# A Strand-and-Helix Minibinder on Acyl-CoA Thioesterase

The target is an acyl-CoA thioesterase, possibly one domain of it.

Target sequence: MNAPSRLDTTPRLEDFPFRLADNVRFGDLDPNQHVNNAVYATYFETGRVTLMKLPEYGLTPPGLAWIMVRLDMHFRAELHWPNTIELGLGVVKLGRTSVTFEQVVFSNGKCIASATSVGVLLDEATRRPAALTAEVLEKLRPWHKRGIEVAPPGT

Starting binder: GIDYYYSISLDPVRDDGGIGYQAKLRVRPSEDSDDSEDILEDARKVLLQFLSQLRREDPDFADRVDPDNVEVVLDDDDDDDDDD

A model of the two together, with the target as the first chain:
Amino acid sequence: MNAPSRLDTTPRLEDFPFRLADNVRFGDLDPNQHVNNAVYATYFETGRVTLMKLPEYGLTPPGLAWIMVRLDMHFRAELHWPNTIELGLGVVKLGRTSVTFEQVVFSNGKCIASATSVGVLLDEATRRPAALTAEVLEKLRPWHKRGIEVAPPGT
Amino acid sequence: GIDYYYSISLDPVRDDGGIGYQAKLRVRPSEDSDDSEDILEDARKVLLQFLSQLRREDPDFADRVDPDNVEVVLDDDDDDDDDD
Repeated sequence: MNAPSRLDTTPRLEDFPFRLADNVRFGDLDPNQHVNNAVYATYFETGRVTLMKLPEYGLTPPGLAWIMVRLDMHFRAELHWPNTIELGLGVVKLGRTSVTFEQVVFSNGKCIASATSVGVLLDEATRRPAALTAEVLEKLRPWHKRGIEVAPPGT
Repeated sequence: GIDYYYSISLDPVRDDGGIGYQAKLRVRPSEDSDDSEDILEDARKVLLQFLSQLRREDPDFADRVDPDNVEVVLDDDDDDDDDD
């Protein structure tokens, strides 16, 4: 019914195979001394871009580019400065041209925020969505969220 | 209590010059917040950050999103009115 049904389970950091540590910056705060909500999009971008763009992961073949077409964020607790955070990311769904991730921000063992994001692979020459290649699918496999089964595209 | 929820998506729209995209922003306020102007201001900041990320990824695609044509939806309402 509602497209984003509320997840009742609390995310567990260990279910997210891609991890990255980061710090809250003083400039991240709003006048109310909490991390500004827009900054969470930056934290989620940092985790996603690190996986999708760094060459050692092999997820951006020549001539193709990823764009983000959806970002759903849920803020679960306030985050203050100084603090450190741990970013988690896992693949939860594969479409013909798209990948859906779940992402989390944890601090001191507590889930502060979570997100679902959808990236689409584009052919740079035509500017049209491109199907996920077998190589991309294989390179995504280590990053499937634990505890779920991620179906192949089209099944 | 429940927290804020923001959802941003890009939907295609047809116009006279071809296919563009409309950003849609859905916001569900926290139950503890009754300050809708602040929620909308925060949601605009989130949308601007999303568009900035898109432009870094593909500037030509980002140019097809009309920043003046954004649909904003507040998702709240359960209240029911129940007139049973």

Every structure and every verdict on binding below is computed, resting on a score of a modelled interface, and none has been measured.

## The helix beside Glu45

The first mutant combined two edits to the starting design, the first incumbent: aspartate 3 to glutamate and glutamine 53 to arginine. Asp3, on the binder's first strand, only grazed the target's Phe75. Gln53, on its first helix, packed on the target's Glu45 and hydrogen-bonded to Arg48 and the backbone of Ala41. Predicted binding was weaker, so the incumbent stood. Arg53 formed a salt bridge with Glu45 and reached Thr42, but the binder shifted and its Gln49, Phe50 and Leu54 each lost a contact. The new charge pair probably did not repay those losses.

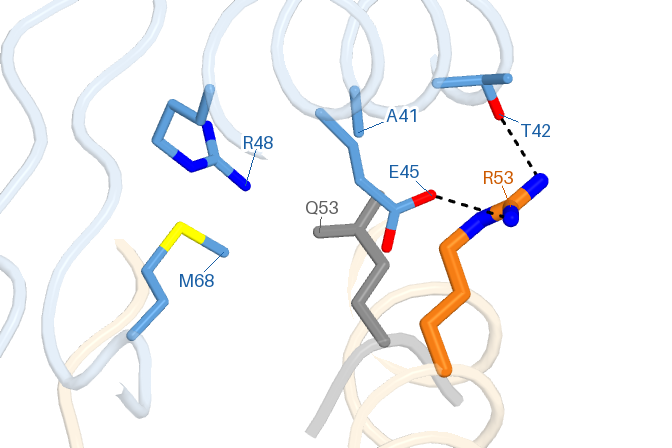
Glutamine 53 to arginine, with the old side chain in gray, the new one in orange and the target's residues, including Thr42, Glu45 and Arg48, in blue. These views use one predicted model apiece and draw its polar contacts as dashes; the discussion ignores those that don't recur across predictions.

Next came glutamate 57 to phenylalanine. Glu57, a turn further along the helix, made only passing contact with the target's Lys53, Trp66, Ile67 and Met68. The edit was predicted to be damaging, and the incumbent was kept. Phe57 packed on the target's Val49 and Lys53, yet the pose moved and the binder's Gln49 and Phe50 lost contacts. The added ring perhaps bought its own packing at its neighbours' expense.

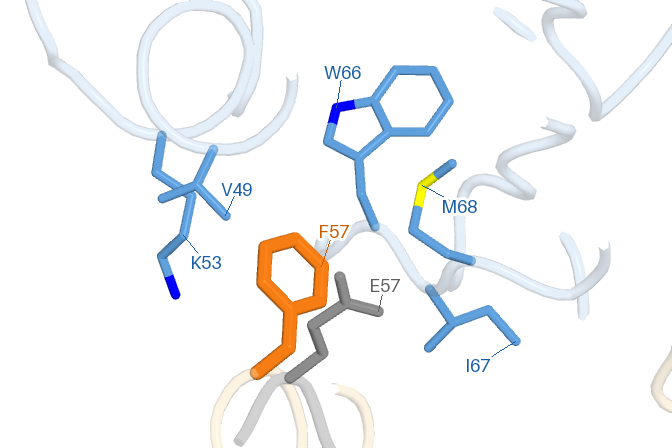
Glutamate 57 to phenylalanine, near the target's Val49, Lys53, Trp66, Ile67 and Met68.

## The end of the strand and the core of the helix

Leucine 10 to tyrosine changed the far end of the binder's strand. Leu10 packed on the target's Val69 and paired with it, backbone to backbone. Predicted binding was weaker, and the edit was dropped. Tyr10 kept both contacts, but elsewhere the binder's Tyr6 lost its hydrogen bond to Asn37, and Val46 and Phe50 lost packing. The bulkier ring may have fitted less easily here.

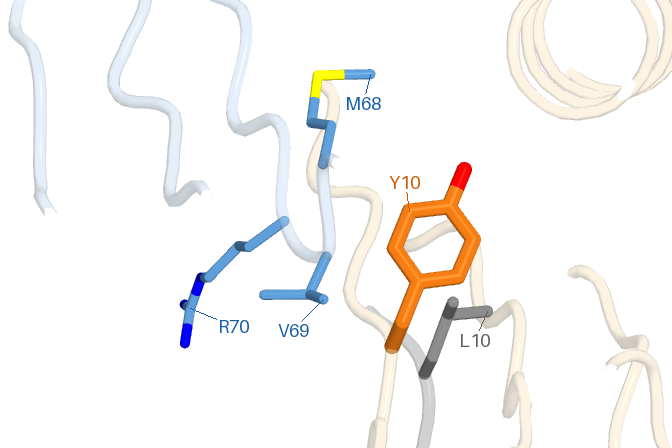
Leucine 10 to tyrosine, beside the target's Met68, Val69 and Arg70.

The edit arginine 56 to asparagine removed a positive charge from the helix, where Arg56 had formed a salt bridge with the target's Glu45. It was predicted to be tolerated: binding was about level, and the incumbent remained. Asn56 made no steady contact with the target. The lost bridge had apparently contributed little overall.

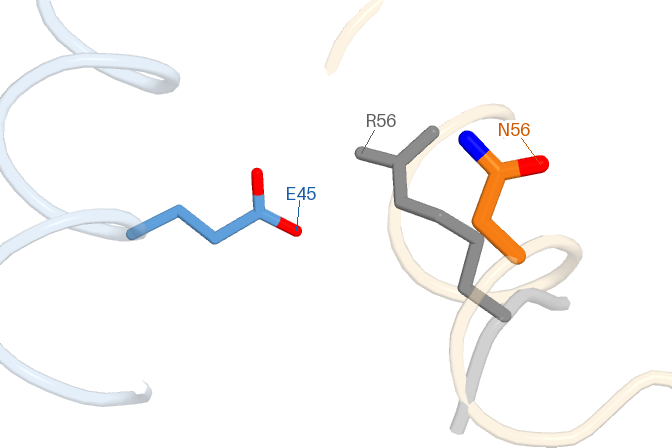
Arginine 56 to asparagine, facing the target's Glu45.

Another mutant paired phenylalanine 50 to methionine with glutamate 57 to tryptophan. Phe50 sat on the greasy patch of Met68, Val69 and Leu71; Glu57 had only its passing contacts. Predicted binding was essentially unchanged, so neither edit was carried forward. Met50 still packed on Met68 and Val69, while Trp57 packed on the target's Ala65, Ile67 and Glu124, and its backbone hydrogen-bonded to Arg127. Contacts of the binder's Tyr6, Val46 and Gln49 were lost, so gains and losses may have cancelled.

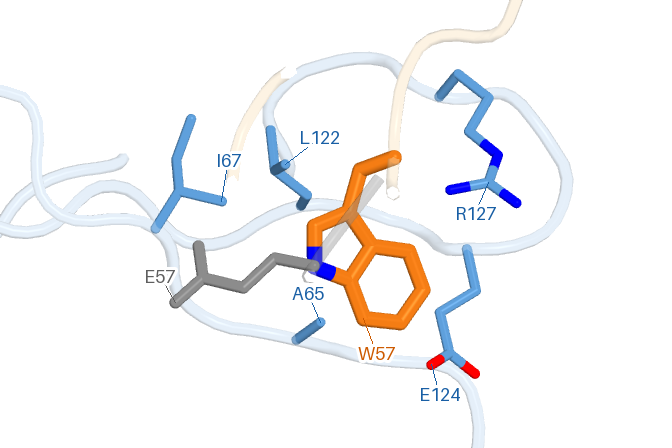
Glutamate 57 to tryptophan, with the old binder laid onto the new pose, near the target's Ala65, Ile67, Glu124 and Arg127.

Two core helix positions then changed together: valine 46 to phenylalanine and phenylalanine 50 to glutamate. Val46 packed on the target's Ala38 and Met73, and Phe50 on Met68, Val69 and Leu71. Predicted binding was far weaker, and the incumbent held. The model no longer placed the binder reliably, so its new contacts cannot be read. A negative charge among those hydrophobic residues is a likely problem, though the larger Phe46 may share the blame.

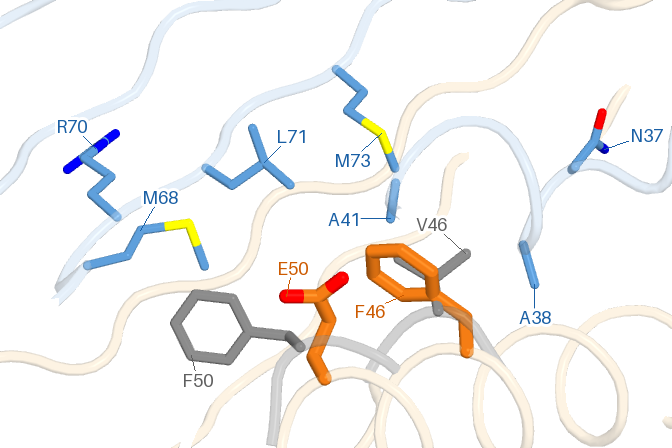
Valine 46 to phenylalanine and phenylalanine 50 to glutamate, around the target's Ala38, Met68, Leu71 and Met73.

## The helix flanks and the middle of the strand

Lysine 45 to histidine was joined by leucine 54 to tyrosine. The binder's Lys45 merely brushed the target's Asn36 and Ala38, while Leu54 packed on Ile67. Together the edits were predicted to be damaging and were not kept. Tyr54 packed on Ile67 and Met68 and hydrogen-bonded to the backbone of Met68, but the pose shifted, costing Tyr6 its bond to Asn37 and Gln53 its bond to the backbone of Ala41. The bulk of Tyr54 may have forced the shift.

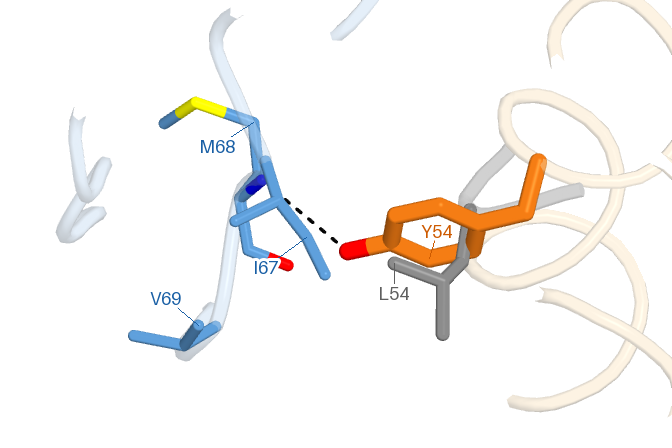
Leucine 54 to tyrosine, against the target's Ile67, Met68 and Val69.

Position 57 was then edited again, glutamate to tyrosine, starting from the same slight contacts. Predicted binding was weaker, and the incumbent stayed. Tyr57 packed on the target's Glu45 and Val49, but the binder shifted: Tyr4 lost its backbone pairing with Phe75, and Tyr6 its bond to Asn37. As with phenylalanine, a large ring seems to have disturbed contacts elsewhere.

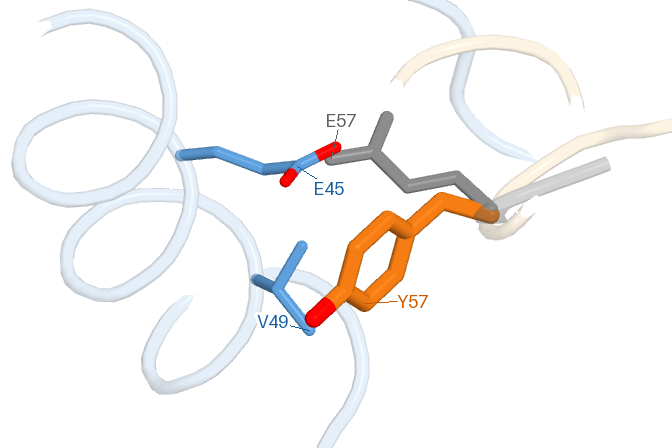
Glutamate 57 to tyrosine, with the old binder laid onto the new pose, near the target's Glu45 and Val49.

In the strand, tyrosine 4 became glutamine and isoleucine 8 became arginine. Tyr4 packed on the target's Phe75 and paired with its backbone; Ile8 paired with the backbone of Leu71. The double mutant was predicted to bind far more weakly and was rejected. No trustworthy placement emerged. Losing an aromatic ring beside Phe75 and placing a charge near Leu71 are both plausible causes, and the pair cannot be separated.

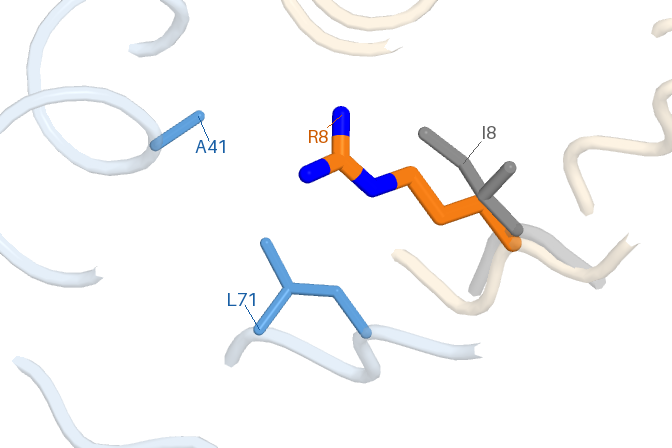
Isoleucine 8 to arginine, near the target's Ala41 and Leu71.

Lysine 45 to glutamate reversed a charge at the helix's edge, where the old side chain had only brushed the target's Asn36 and Ala38. The edit was predicted to be tolerated, with no real change, and the incumbent was retained. Glu45 of the binder made the same light contacts. Neither target residue is charged, so the reversal probably had little to act on.

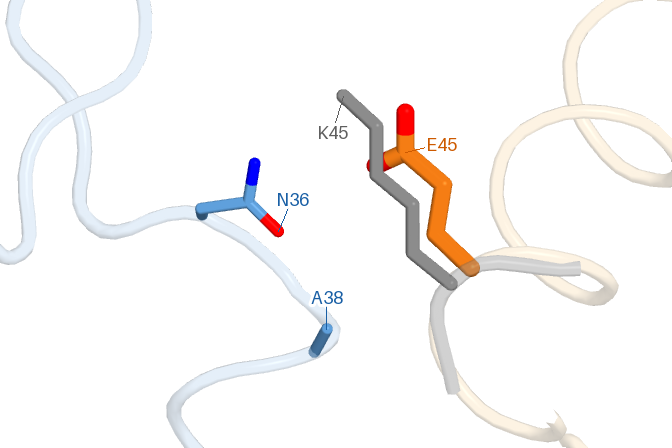
Lysine 45 to glutamate, near the target's Asn36 and Ala38.

Aspartate 58 to asparagine altered the loop after the helix. Asp58 packed on the target's Ile67 and formed a salt bridge with Arg127. Predicted binding barely moved, and the incumbent continued. Asn58 kept the packing but lost the salt bridge; the binder's Arg26 gained a hydrogen bond to the backbone of Met1. That bridge, too, seems to have mattered little overall.

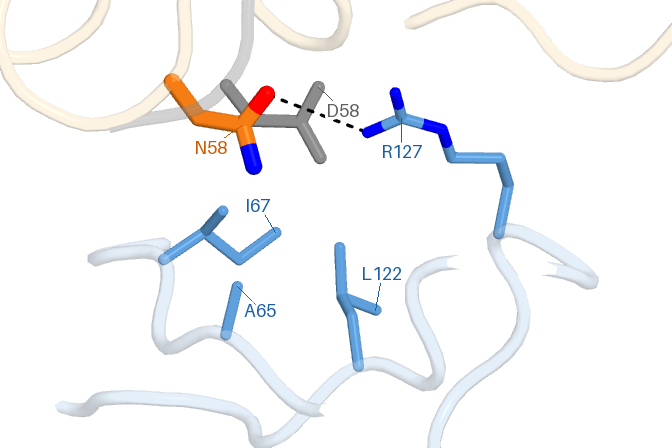
Aspartate 58 to asparagine, near the target's Ile67 and Arg127.

## The polar contacts with Glu45 and Asn37

Glutamate 57 to glutamine exchanged a charged side chain for a neutral one of similar size, again at the position with only slight contacts. Predicted binding was far stronger, and this mutant became the incumbent. Gln57 hydrogen-bonded to the target's Glu45. Elsewhere, Asp3 gained a bond to His74, while Tyr6, Phe50 and Leu54 each lost a contact. Removing one of two neighbouring negative charges while keeping a compact polar group probably helped.

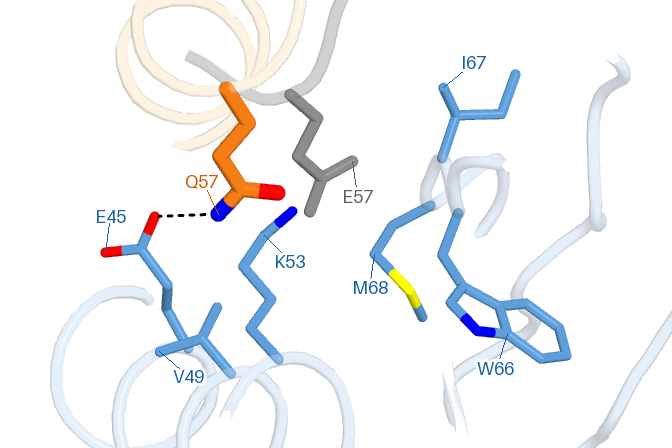
Glutamate 57 to glutamine, near the target's Glu45, Val49 and Lys53.

On this new background, aspartate 42 was changed to glutamine. Asp42, near the start of the helix, packed on the target's Asn37 and hydrogen-bonded to it. The edit was predicted to be damaging, and the incumbent survived. Gln42 kept the bond but not the packing, although the binder's Tyr6 regained its own bond to Asn37. The longer side chain may have suited the spot less well.

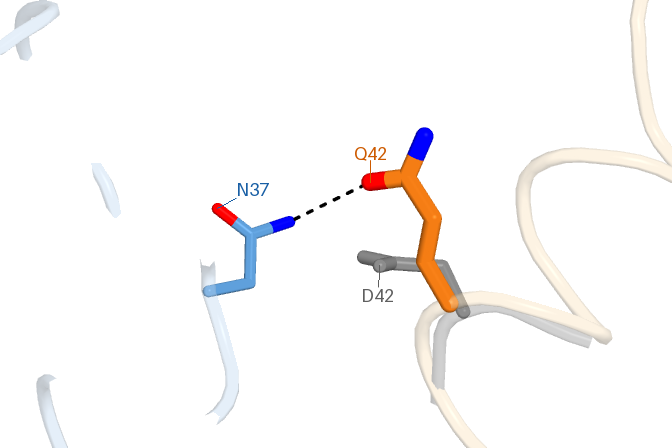
Aspartate 42 to glutamine, facing the target's Asn37.

## The strand end beside Val69

Arginine 14 to tyrosine lay beyond the contact zone, since Arg14 touched nothing steadily. Even so, predicted binding was weaker, and the edit was discarded. Tyr14 made no steady contact either, so the interface offers no explanation.

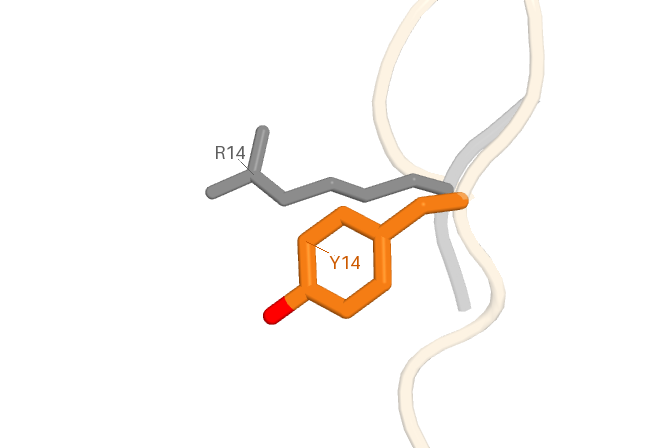
Arginine 14 to tyrosine, with no target residue close enough to be drawn.

Leucine 10 to asparagine was next combined with aspartate 42 to glutamine. Leu10 packed on the target's Val69 and paired with its backbone; Asp42 held Asn37. Predicted binding was far weaker, leaving the incumbent in place. Asn10 kept its contacts with Val69, but Gln42 scarcely met Asn37, the pose shifted, and Gln57 lost its bond to Glu45. Asparagine's polarity suits Val69 poorly, which may be part of the cause.

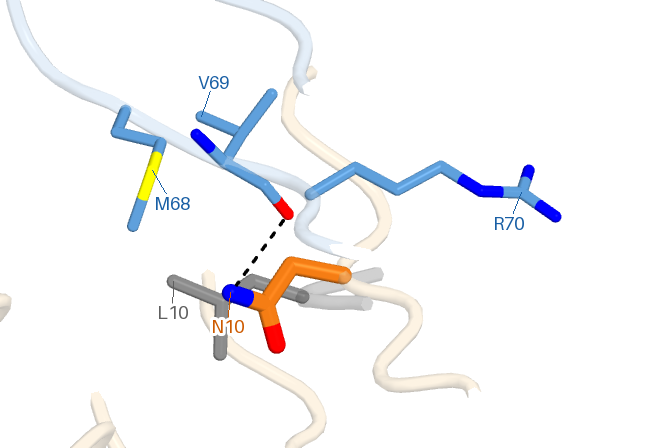
Leucine 10 to asparagine in the double mutant, near the target's Met68, Val69 and Arg70.

Leucine 10 to asparagine was also made alone, replacing the same packing on Val69. By itself it was predicted to be severely damaging, and the incumbent was unchanged. The binder could not be placed with confidence. This edit was therefore harmful without any help from position 42, consistent with a need for a hydrophobic side chain beside Val69.

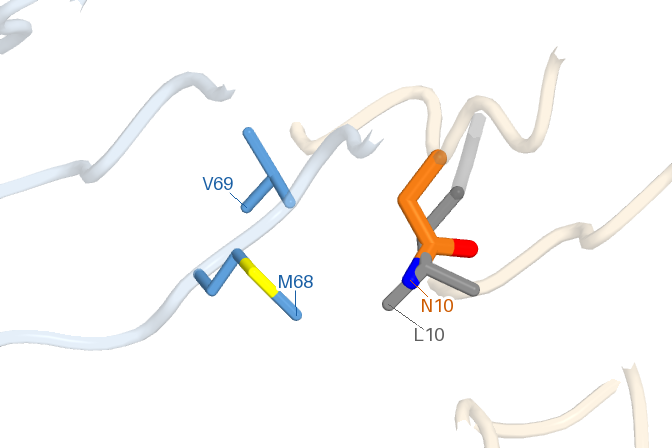
Leucine 10 to asparagine as a single edit, near the target's Met68 and Val69.

## The centre of the helix and the strand

Glutamine 53 to phenylalanine replaced a side chain that packed on the target's Ala41 and Glu45 and hydrogen-bonded to the backbone of Ala41. Predicted binding was far weaker, and the edit was abandoned. The model gave no dependable pose. Phenylalanine cannot replace the lost side-chain hydrogen bond, a likely handicap in this polar setting.

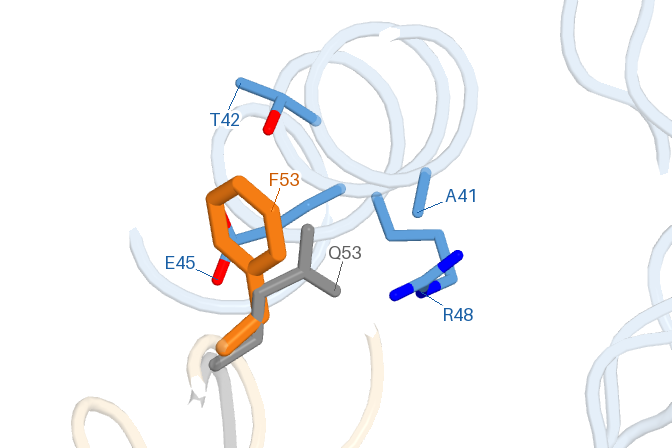
Glutamine 53 to phenylalanine, laid onto the earlier design's pose, near the target's Ala41, Thr42, Glu45 and Arg48.

Tyrosine 4 to isoleucine and serine 9 to leucine came together. Tyr4 hydrogen-bonded to the target's Asn37, packed on Phe75 and paired with its backbone; Ser9 packed on Arg70. The pair was predicted to weaken binding, and the incumbent stood. Ile4 kept only the backbone pairing, while Leu9 still packed on Arg70. Tyr6 gained a bond to Asn37, but Asp42 lost its own. The missing tyrosine ring and hydroxyl may explain the result, though Leu9 cannot be excluded.

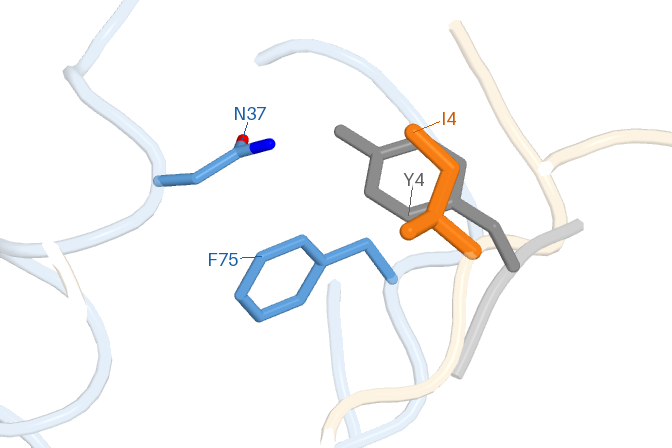
Tyrosine 4 to isoleucine, near the target's Asn37 and Phe75.

Serine 7 to threonine was paired with glutamine 53 to asparagine. Ser7 packed on and hydrogen-bonded to the target's Asp72; Gln53 had its contacts with Ala41 and Glu45. Predicted binding was stronger, and the mutant became the incumbent. Thr7 kept both contacts with Asp72. Asn53 hydrogen-bonded to Thr42 and still packed on Glu45, giving up its bond to Ala41. The shorter polar side chain may suit this spot, but the two edits were never separated.

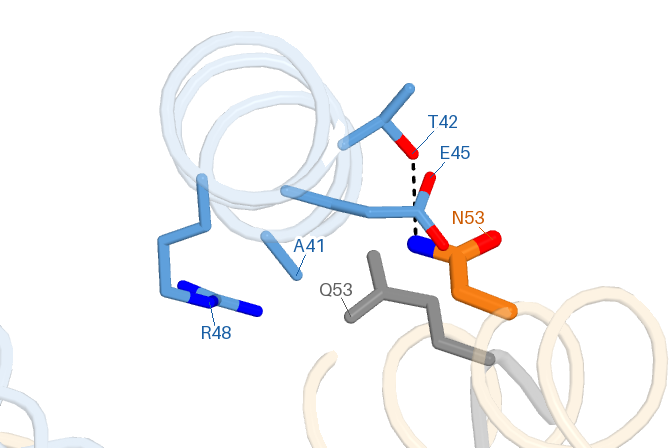
Glutamine 53 to asparagine, near the target's Ala41, Thr42, Glu45 and Arg48.

## The complete interface

That last mutant was the best design overall, with predicted binding far stronger than the start's. It carries threonine 7, asparagine 53 and glutamine 57.

Final binder: GIDYYYTISLDPVRDDGGIGYQAKLRVRPSEDSDDSEDILEDARKVLLQFLSNLRRQDPDFADRVDPDNVEVVLDDDDDDDDDD

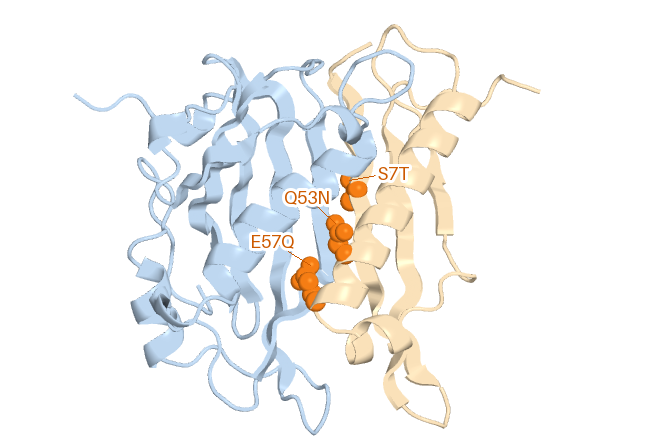
The whole final complex, with the target in pale blue, the binder in pale orange and the side chains that differ from the start as orange spheres.

## What this target wants from a binder

The predictions favor a strand that pairs with the target's Val69, Leu71, Met73 and Phe75, and a helix that lies against its Asn37 to Lys53 stretch. On the strand, position 10 should stay leucine: tyrosine was worse and asparagine much worse. Tyrosine at 4 is the safer choice beside Phe75 and Asn37, though both replacements came with other edits. A small hydroxyl side chain at 7 suits Asp72.

On the helix, position 57 favors compact, neutral glutamine near Glu45; phenylalanine and tyrosine weakened predicted binding, and tryptophan, tested with another edit, brought no gain. Position 53 favors a short polar side chain, with asparagine promising but not isolated, and phenylalanine is best avoided. Aspartate at 42 is preferred over glutamine for holding Asn37. Position 50 should probably remain hydrophobic, facing Leu71 and its neighbours.

Salt bridges at 56 and 58 appear dispensable one at a time, and position 45 accepts either charge. The broader caution is to avoid bulky or charged newcomers that gain a contact of their own while shifting the binder away from the others.